Q: A tyrosine on the arsenate-mycothiol transferase ArsC2, from Desulfovibrionaceae, lies against a 66-residue minibinder. What surrounds it in this pair?

Target: MDRIRVLFVCRHNSGRSQIAEAFLTRFGQGRFEARSAGTEPTAVDPLVIQAMAEVDVDLRGKAAADVRDLLHDSPPYHYVITTSGPDVLKDLPQLPARTARLNWAFPDPEYVTGSKDEQLAAARAIRDDIRTQVIRFLNDF

Starting binder: PPVTPARLRRAARELRERRGADETDLALARILDGLADRIERDGDSPELQQAARYFVAKHRRRMAEQ

This is the structural model for those sequences.
């Protein structure tokens, strides 16, 4: 049985889409081929690495990817899921007709300032909400 | 309407003063104060408003559960 191909997209591929990729891979029971990318890729955020390590997911050394490098992969993705908001794909080519588009809006943990504990609390809250959303998505399969 | 720093700080205070406030409540309170601090320091933005609305919604759900 061919795997369901899913591409998660946010702006930097530094947090939200990386988290979604990791949880779909972990909970998808080999049924999914998950990737993630950004429209302006940077690097995986150290706070996200720490928050994911707490749930036994190791993102150290994971590279950020450019969505333009992945959108034309063959075979095409079954789903492209934005994790930051619908506008992130605005300046990119139209998706293939068979690719479903979903939007899961989560805030960027970068926007919570304060002590390291406060920043990590935000990363954990967003991590857990993404996990819940991935599990809901899996319930449709 | 935009979420203001005063509204964020009020939500944080309500979580801390909640009967039986737990680690989840205190963490959310810290997030709300951090957002208020960021808006006061750097000015507002669509990204800060997205985060502010998101975490105020979590505060409302938490208060309604108990």
């Amino acid at each position: 049985m061919d795997r369901i191909r899913v591409l998660f997209v946010c702006r930097h591929n530094s947090g939200r889409s990386q988290i979604a990729e990791a949880f779909l891979t972990r909970f998808g029971q080999g049924r999914f081929e998950a990737r993630s990318a950004g429209t302006e890729p940077t690097a995986v955020d150290p706070l996200v690495i720490q928050a994911m390590a707490e749930v036994d997911v190791d993102l150290r050394g994971k590279a950020a990817a450019d969505v333009r490098d992945l959108l034309h992969d063959s075979p095409p993705y079954h789903y492209v899921i934005t994790t930051s908001g619908p506008d992130v794909l605005k300046d990119l080519p139209q998706l293939p007709a068979r690719t479903a588009r979903l939007n899961w809006a989560f805030p960027d943990p970068e926007y919570v300032t304060g002590s390291k504990d406060e920043q990590l609390a935000a990363a954990r809250a967003i991590r857990d909400d993404i996990r819940t959303q991935v599990i809901r998505f899996l319930n449709d399969f | 309407p935009p979420v203001t720093p005063a509204r964020l700080r009020r939500a944080a205070r309500e979580l801390r003063e909640r009967r039986g406030a737990d680690e989840t409540d205190l963490a959310l309170a810290r997030i709300l104060d951090g957002l208020a601090d960021r808006i006061e320091r750097d000015g507002d933005s669509p990204e800060l408003q997205q985060a502010a609305r998101y975490f105020v919604a979590k505060h409302r759900r938490r208060m309604a559960e108990q």

A: That tyrosine, Y111, sits near a target loop carrying V112 and T113 and a helix bearing E118 through D129. Binder helices 2 and 3 cover this patch. Structures and binding outcomes alike are computed, not measured. Residues numbered 84 and above are the target's, and all mutations are the binder's. Each round builds on the best design so far, the reference, and is compared with it.

Q: Is G34P/F55N harmful or helpful?

A: G34 grazes target T113, and F55 rests on A125 and I126. Very harmful, the prediction suggests. P34 reaches V112 and E118, but N55 holds no lasting contact. Proline may strain helix 2, and asparagine probably leaves a nonpolar patch uncovered.

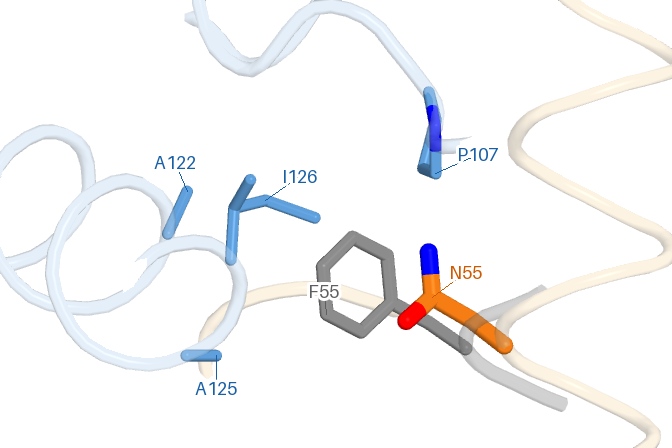
F55N is shown near P107, A122, A125 and I126, with the old side chain gray, the new one orange and target residues blue. These views use one predicted model apiece and draw its polar contacts as dashes; the discussion ignores those that don't recur across predictions.

Q: What does I31K do to binding strength?

A: I31 sits against target A121 and A122. Predicted strength falls sharply. No reliable pose emerges, probably because these alanines offer nothing to offset a buried charge.

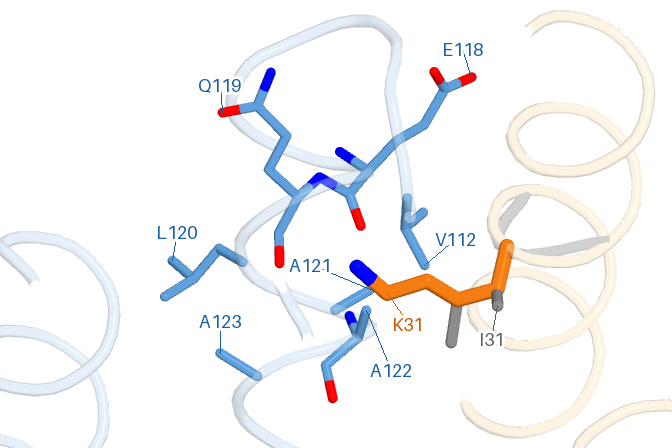
I31K is laid onto the earlier pose, near target V112, E118, A121 and A122.

Q: How would you describe the impact of R38L?

A: R38 leans on target T113. Strongly negative, by prediction. The binder's placement becomes uncertain, suggesting that this loop suits arginine's reach and polar tip.

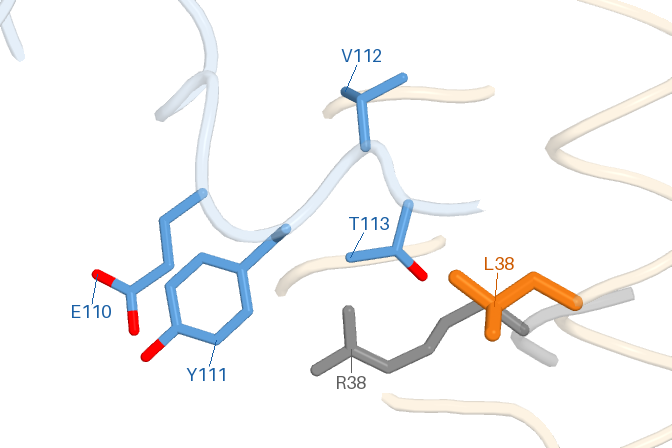
R38L is shown beside target E110, Y111, V112 and T113.

Q: Does R38Y/A51I/Y54F help or harm?

A: R38 meets target T113, A51 brushes P107, and Y54 touches F106 and P107 while hydrogen-bonding to D129. It is predicted to harm greatly. With no dependable pose, crowding, the missing arginine and the lost Y54 hydroxyl are all possible causes.

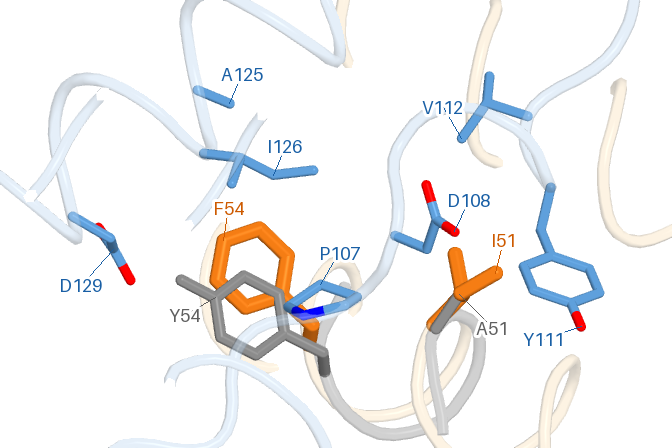
Y54F and A51I are shown with target P107, Y111, A125 and D129.

Q: How does binding respond to G34L/D37Y?

A: Both original residues just reach target T113. Modelled binding weakens greatly, with no clear docking position. Two bulky side chains may not fit beside the loop.

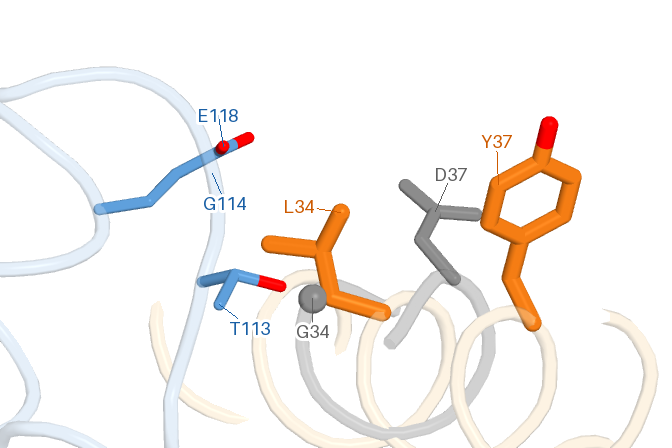
G34L and D37Y are shown near target T113, G114 and E118.

Q: What is the impact of A27L/E47K/Y54F?

A: A27 skims target A121, E47 lies on Y111, and Y54 hydrogen-bonds to D129. Negative, by prediction. L27 meets D117, E118 and A121, and K47 stays on Y111. F54 still packs but cannot hydrogen-bond to D129, a plausible cost that this combination cannot isolate.

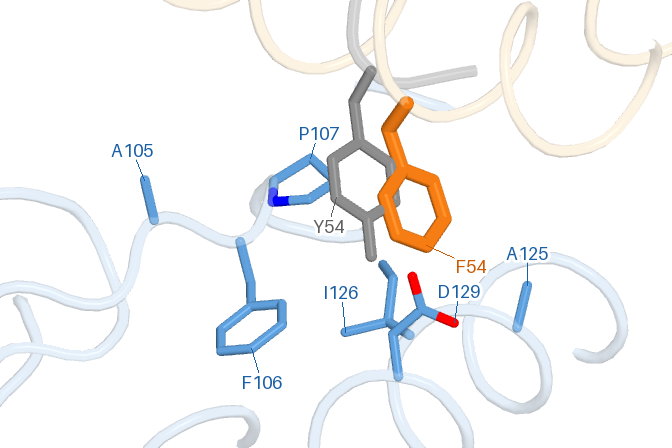
Y54F is shown among target F106, P107, A125, I126 and D129.

Q: Is E47L/Q50V harmful or helpful?

A: E47 touches target Y111, and Q50 hydrogen-bonds to the S84 backbone. Harmful, as modelled. L47 keeps the tyrosine contact, while V50 has no stable partner, so the lost hydrogen bond is the likelier cause.

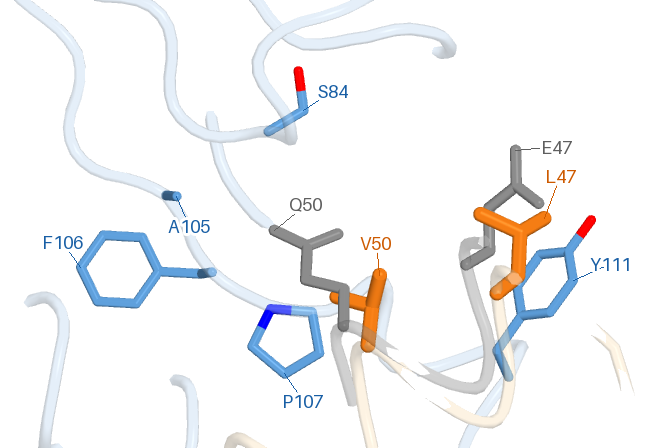
Q50V and E47L are shown with target S84, F106, P107 and Y111.

Q: What happens to binding strength with E47G/K58E?

A: E47 rests on target Y111, and K58 forms a salt bridge with D129. Computed strength drops steeply, and the pose is unresolved. E58 may repel D129, while glycine may loosen helix 3.

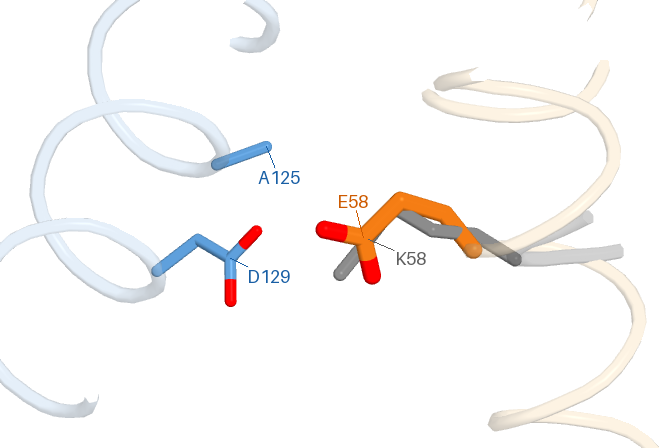
K58E is shown beside target A125 and D129.

Q: How would you describe the effect of I31D/R41N?

A: I31 covers target A121 and A122, and R41 grazes T113. The expected effect is strongly negative, with no trustworthy pose. As with lysine, a charge at position 31 probably suits this nonpolar spot poorly.

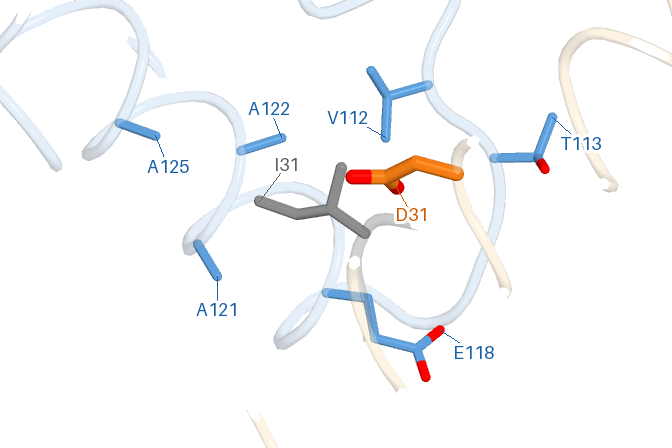
I31D is shown among target V112, E118, A121 and A122.

Q: Does E14R/R41A harm or help?

A: E14 has no regular target partner, and R41 only brushes T113. Neither, the prediction suggests, so the starting design remains the reference. Neither new residue engages the target, implying that R41's light touch is dispensable.

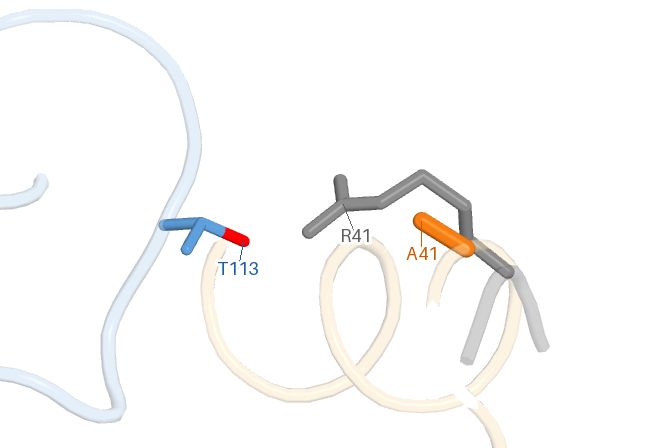
R41A is shown next to target T113.

Q: What does A27I do to binding strength?

A: A27 lightly touches target A121. Predicted strength increases, and this becomes the reference. I27 itself still only skims A121, but R30 gains a salt bridge to E118, and R38 and Q50 gain hydrogen bonds to the Y111 and F106 backbones, respectively. Some packing is lost elsewhere, so the larger side chain may subtly reseat the binder.

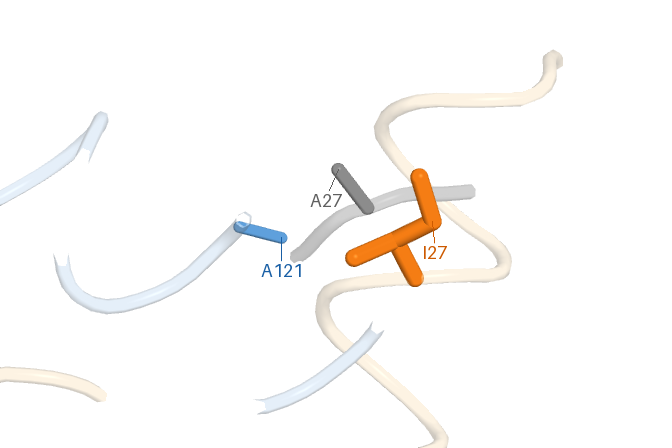
A27I is shown next to target A121.

Q: What is the impact of P1S/A21V/K58L?

A: P1 and A21 are loop residues without lasting target contacts, while K58 lies on A125 and pairs with D129. Positive, by prediction, and all three mutations join the reference. L58 merely grazes A125, but R61 now pairs with D129, and I27 settles on E118. That exchange of salt bridges may help, though no single mutation can take the credit.

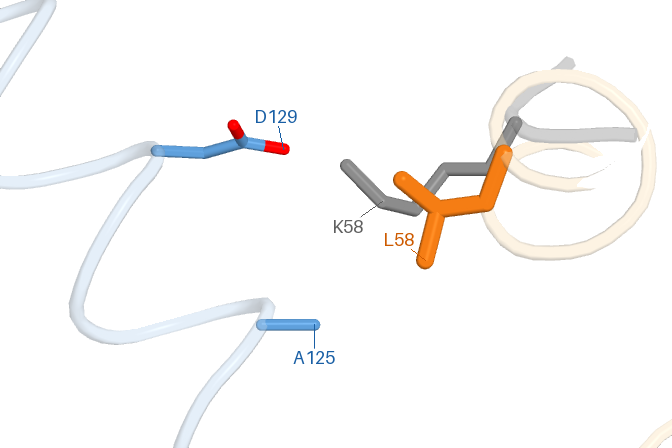
K58L is shown beside target A125 and D129.

Q: Is Y54R/R61E harmful or helpful?

A: Y54 nestles against target P107, A125 and I126 and hydrogen-bonds to D129, which is also R61's partner. Severely harmful, as modelled, leaving no convincing pose. Arginine probably replaces the ring poorly, and E61 may repel D129.

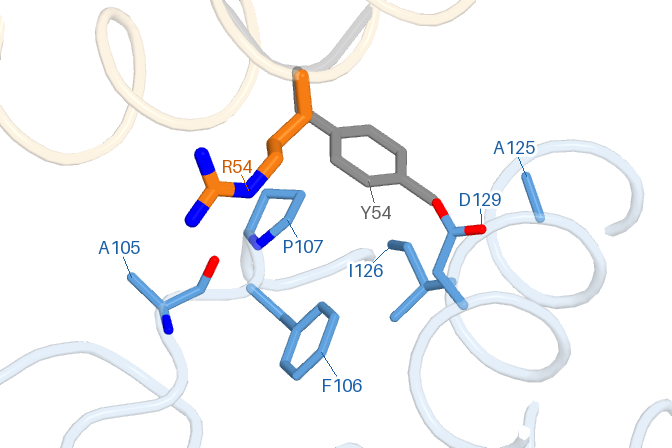
Y54R is laid onto the earlier pose, near target P107, A125, I126 and D129.

Q: How does binding respond to I27A/A51V/M63L?

A: I27 rests on target E118, A51 brushes P107 and Y111, and M63 has no steady partner. Computed binding weakens greatly. A27 just reaches A121, V51 presses on P107 and Y111, and R38 loses its packing on Y111. Undoing A27I probably costs something, and valine may crowd the interface.

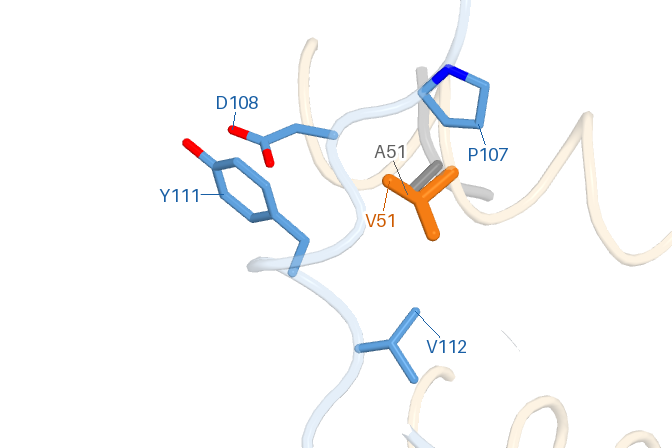
A51V is shown with target P107, D108, Y111 and V112.

Q: How would you describe the impact of I31V/R38L?

A: I31 contacts target V112 and E118, while R38 lies on Y111 and T113 and hydrogen-bonds to the Y111 backbone. Strongly negative, by prediction, with the placement uncertain. Leucine cannot make that bond, and R38L fares badly alone, so valine's share is unknown.

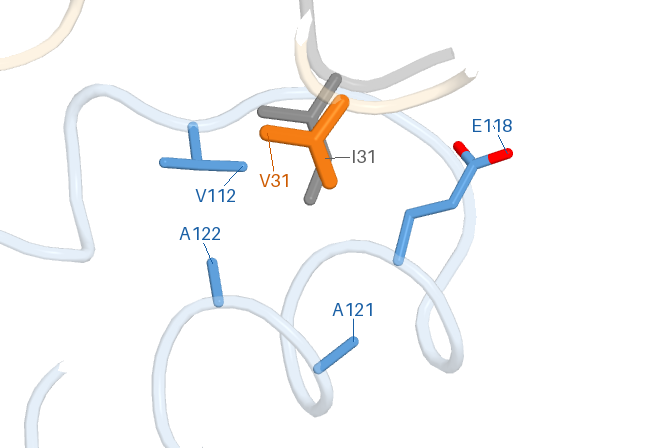
I31V is shown among target V112, E118, A121 and A122.

Q: Does T24E/A57D help or harm?

A: Neither T24 nor A57 consistently touches the target. It is predicted to help, and both mutations enter the reference. The new acidic residues find no steady partners either, so the contacts do not explain the gain.

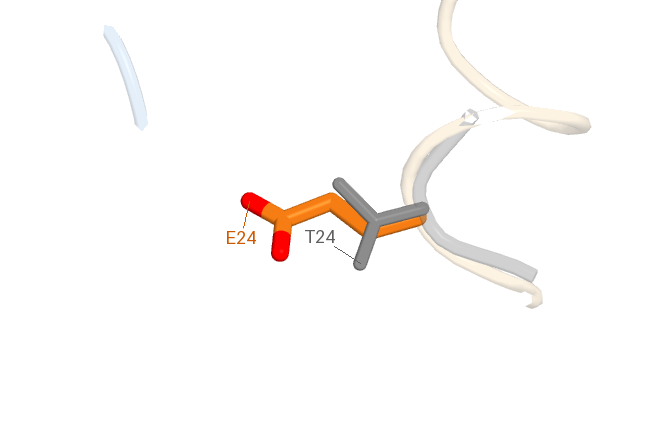
T24E is shown with no target residue close enough to draw.

Q: What happens to binding strength with I27R/R38I/Q50R?

A: I27 meets target E118, R38 holds Y111, and Q50 hydrogen-bonds to the S84 and F106 backbones. Expected strength falls sharply, and no reliable pose remains. Disrupted backbone hydrogen bonds are a plausible cause, but the three effects cannot be separated.

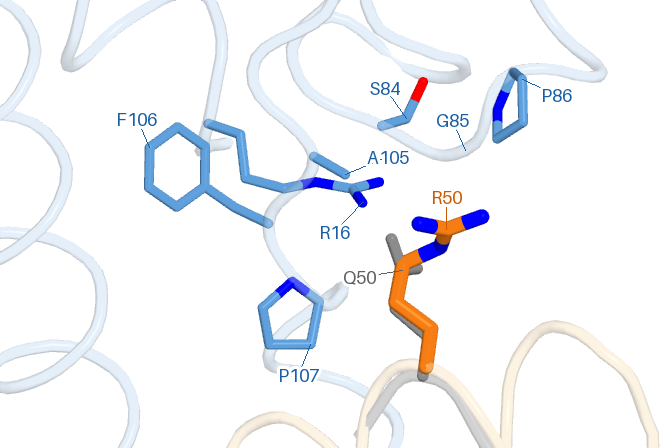
Q50R is shown near target S84, A105, F106 and P107.

Q: What is the impact of R10E/E14R?

A: R10 and E14 lie on helix 1 without lasting target contacts. Negligible, by prediction, and the reference stands. Their replacements also stay off the target, which probably explains the indifference.

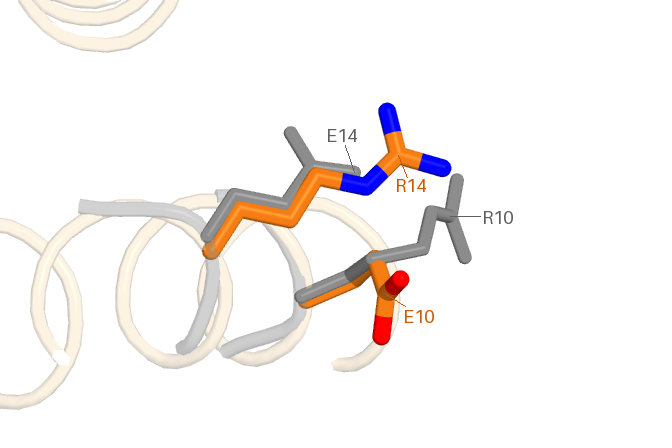
R10E and E14R are shown with no target residue close enough to draw.

Q: Which design is best overall?

A: The one carrying P1S/A21V/T24E/A27I/A57D/K58L. It is predicted to bind far better than the start, with a confidently modelled interface.

Final binder: SPVTPARLRRAARELRERRGVDEEDLILARILDGLADRIERDGDSPELQQAARYFVDLHRRRMAEQ

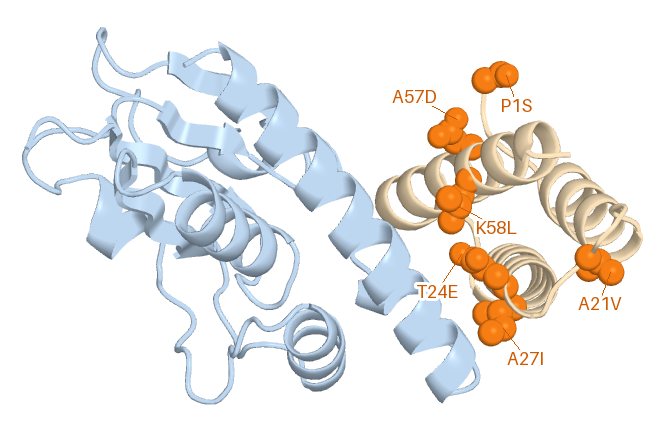
The whole final complex is shown with the target pale blue, the binder pale orange and side chains that differ from the start as orange spheres.

Q: What does this target want from a binder?

A: On helix 2, the predictions favor isoleucine at 27 against target E118, a nonpolar I31 among V112, E118 and A122, R30 paired with E118, and R38 reaching the Y111 backbone. On helix 3, they favor E47 and L48 against Y111, a polar Q50 bonding to the S84 and F106 backbones, and an aromatic F55 over V112 and A122. Y54 supplies both a ring for packing and a hydroxyl for D129, which also takes a positive partner, here R61.

They disfavor charge at 31 and hydrophobic replacements for R38. Less certainly, since these mutations come in combinations, they disfavor proline or bulk at 34, larger residues at 51, replacing Q50, Y54 or F55, and turning D129's salt-bridge partner into an acid.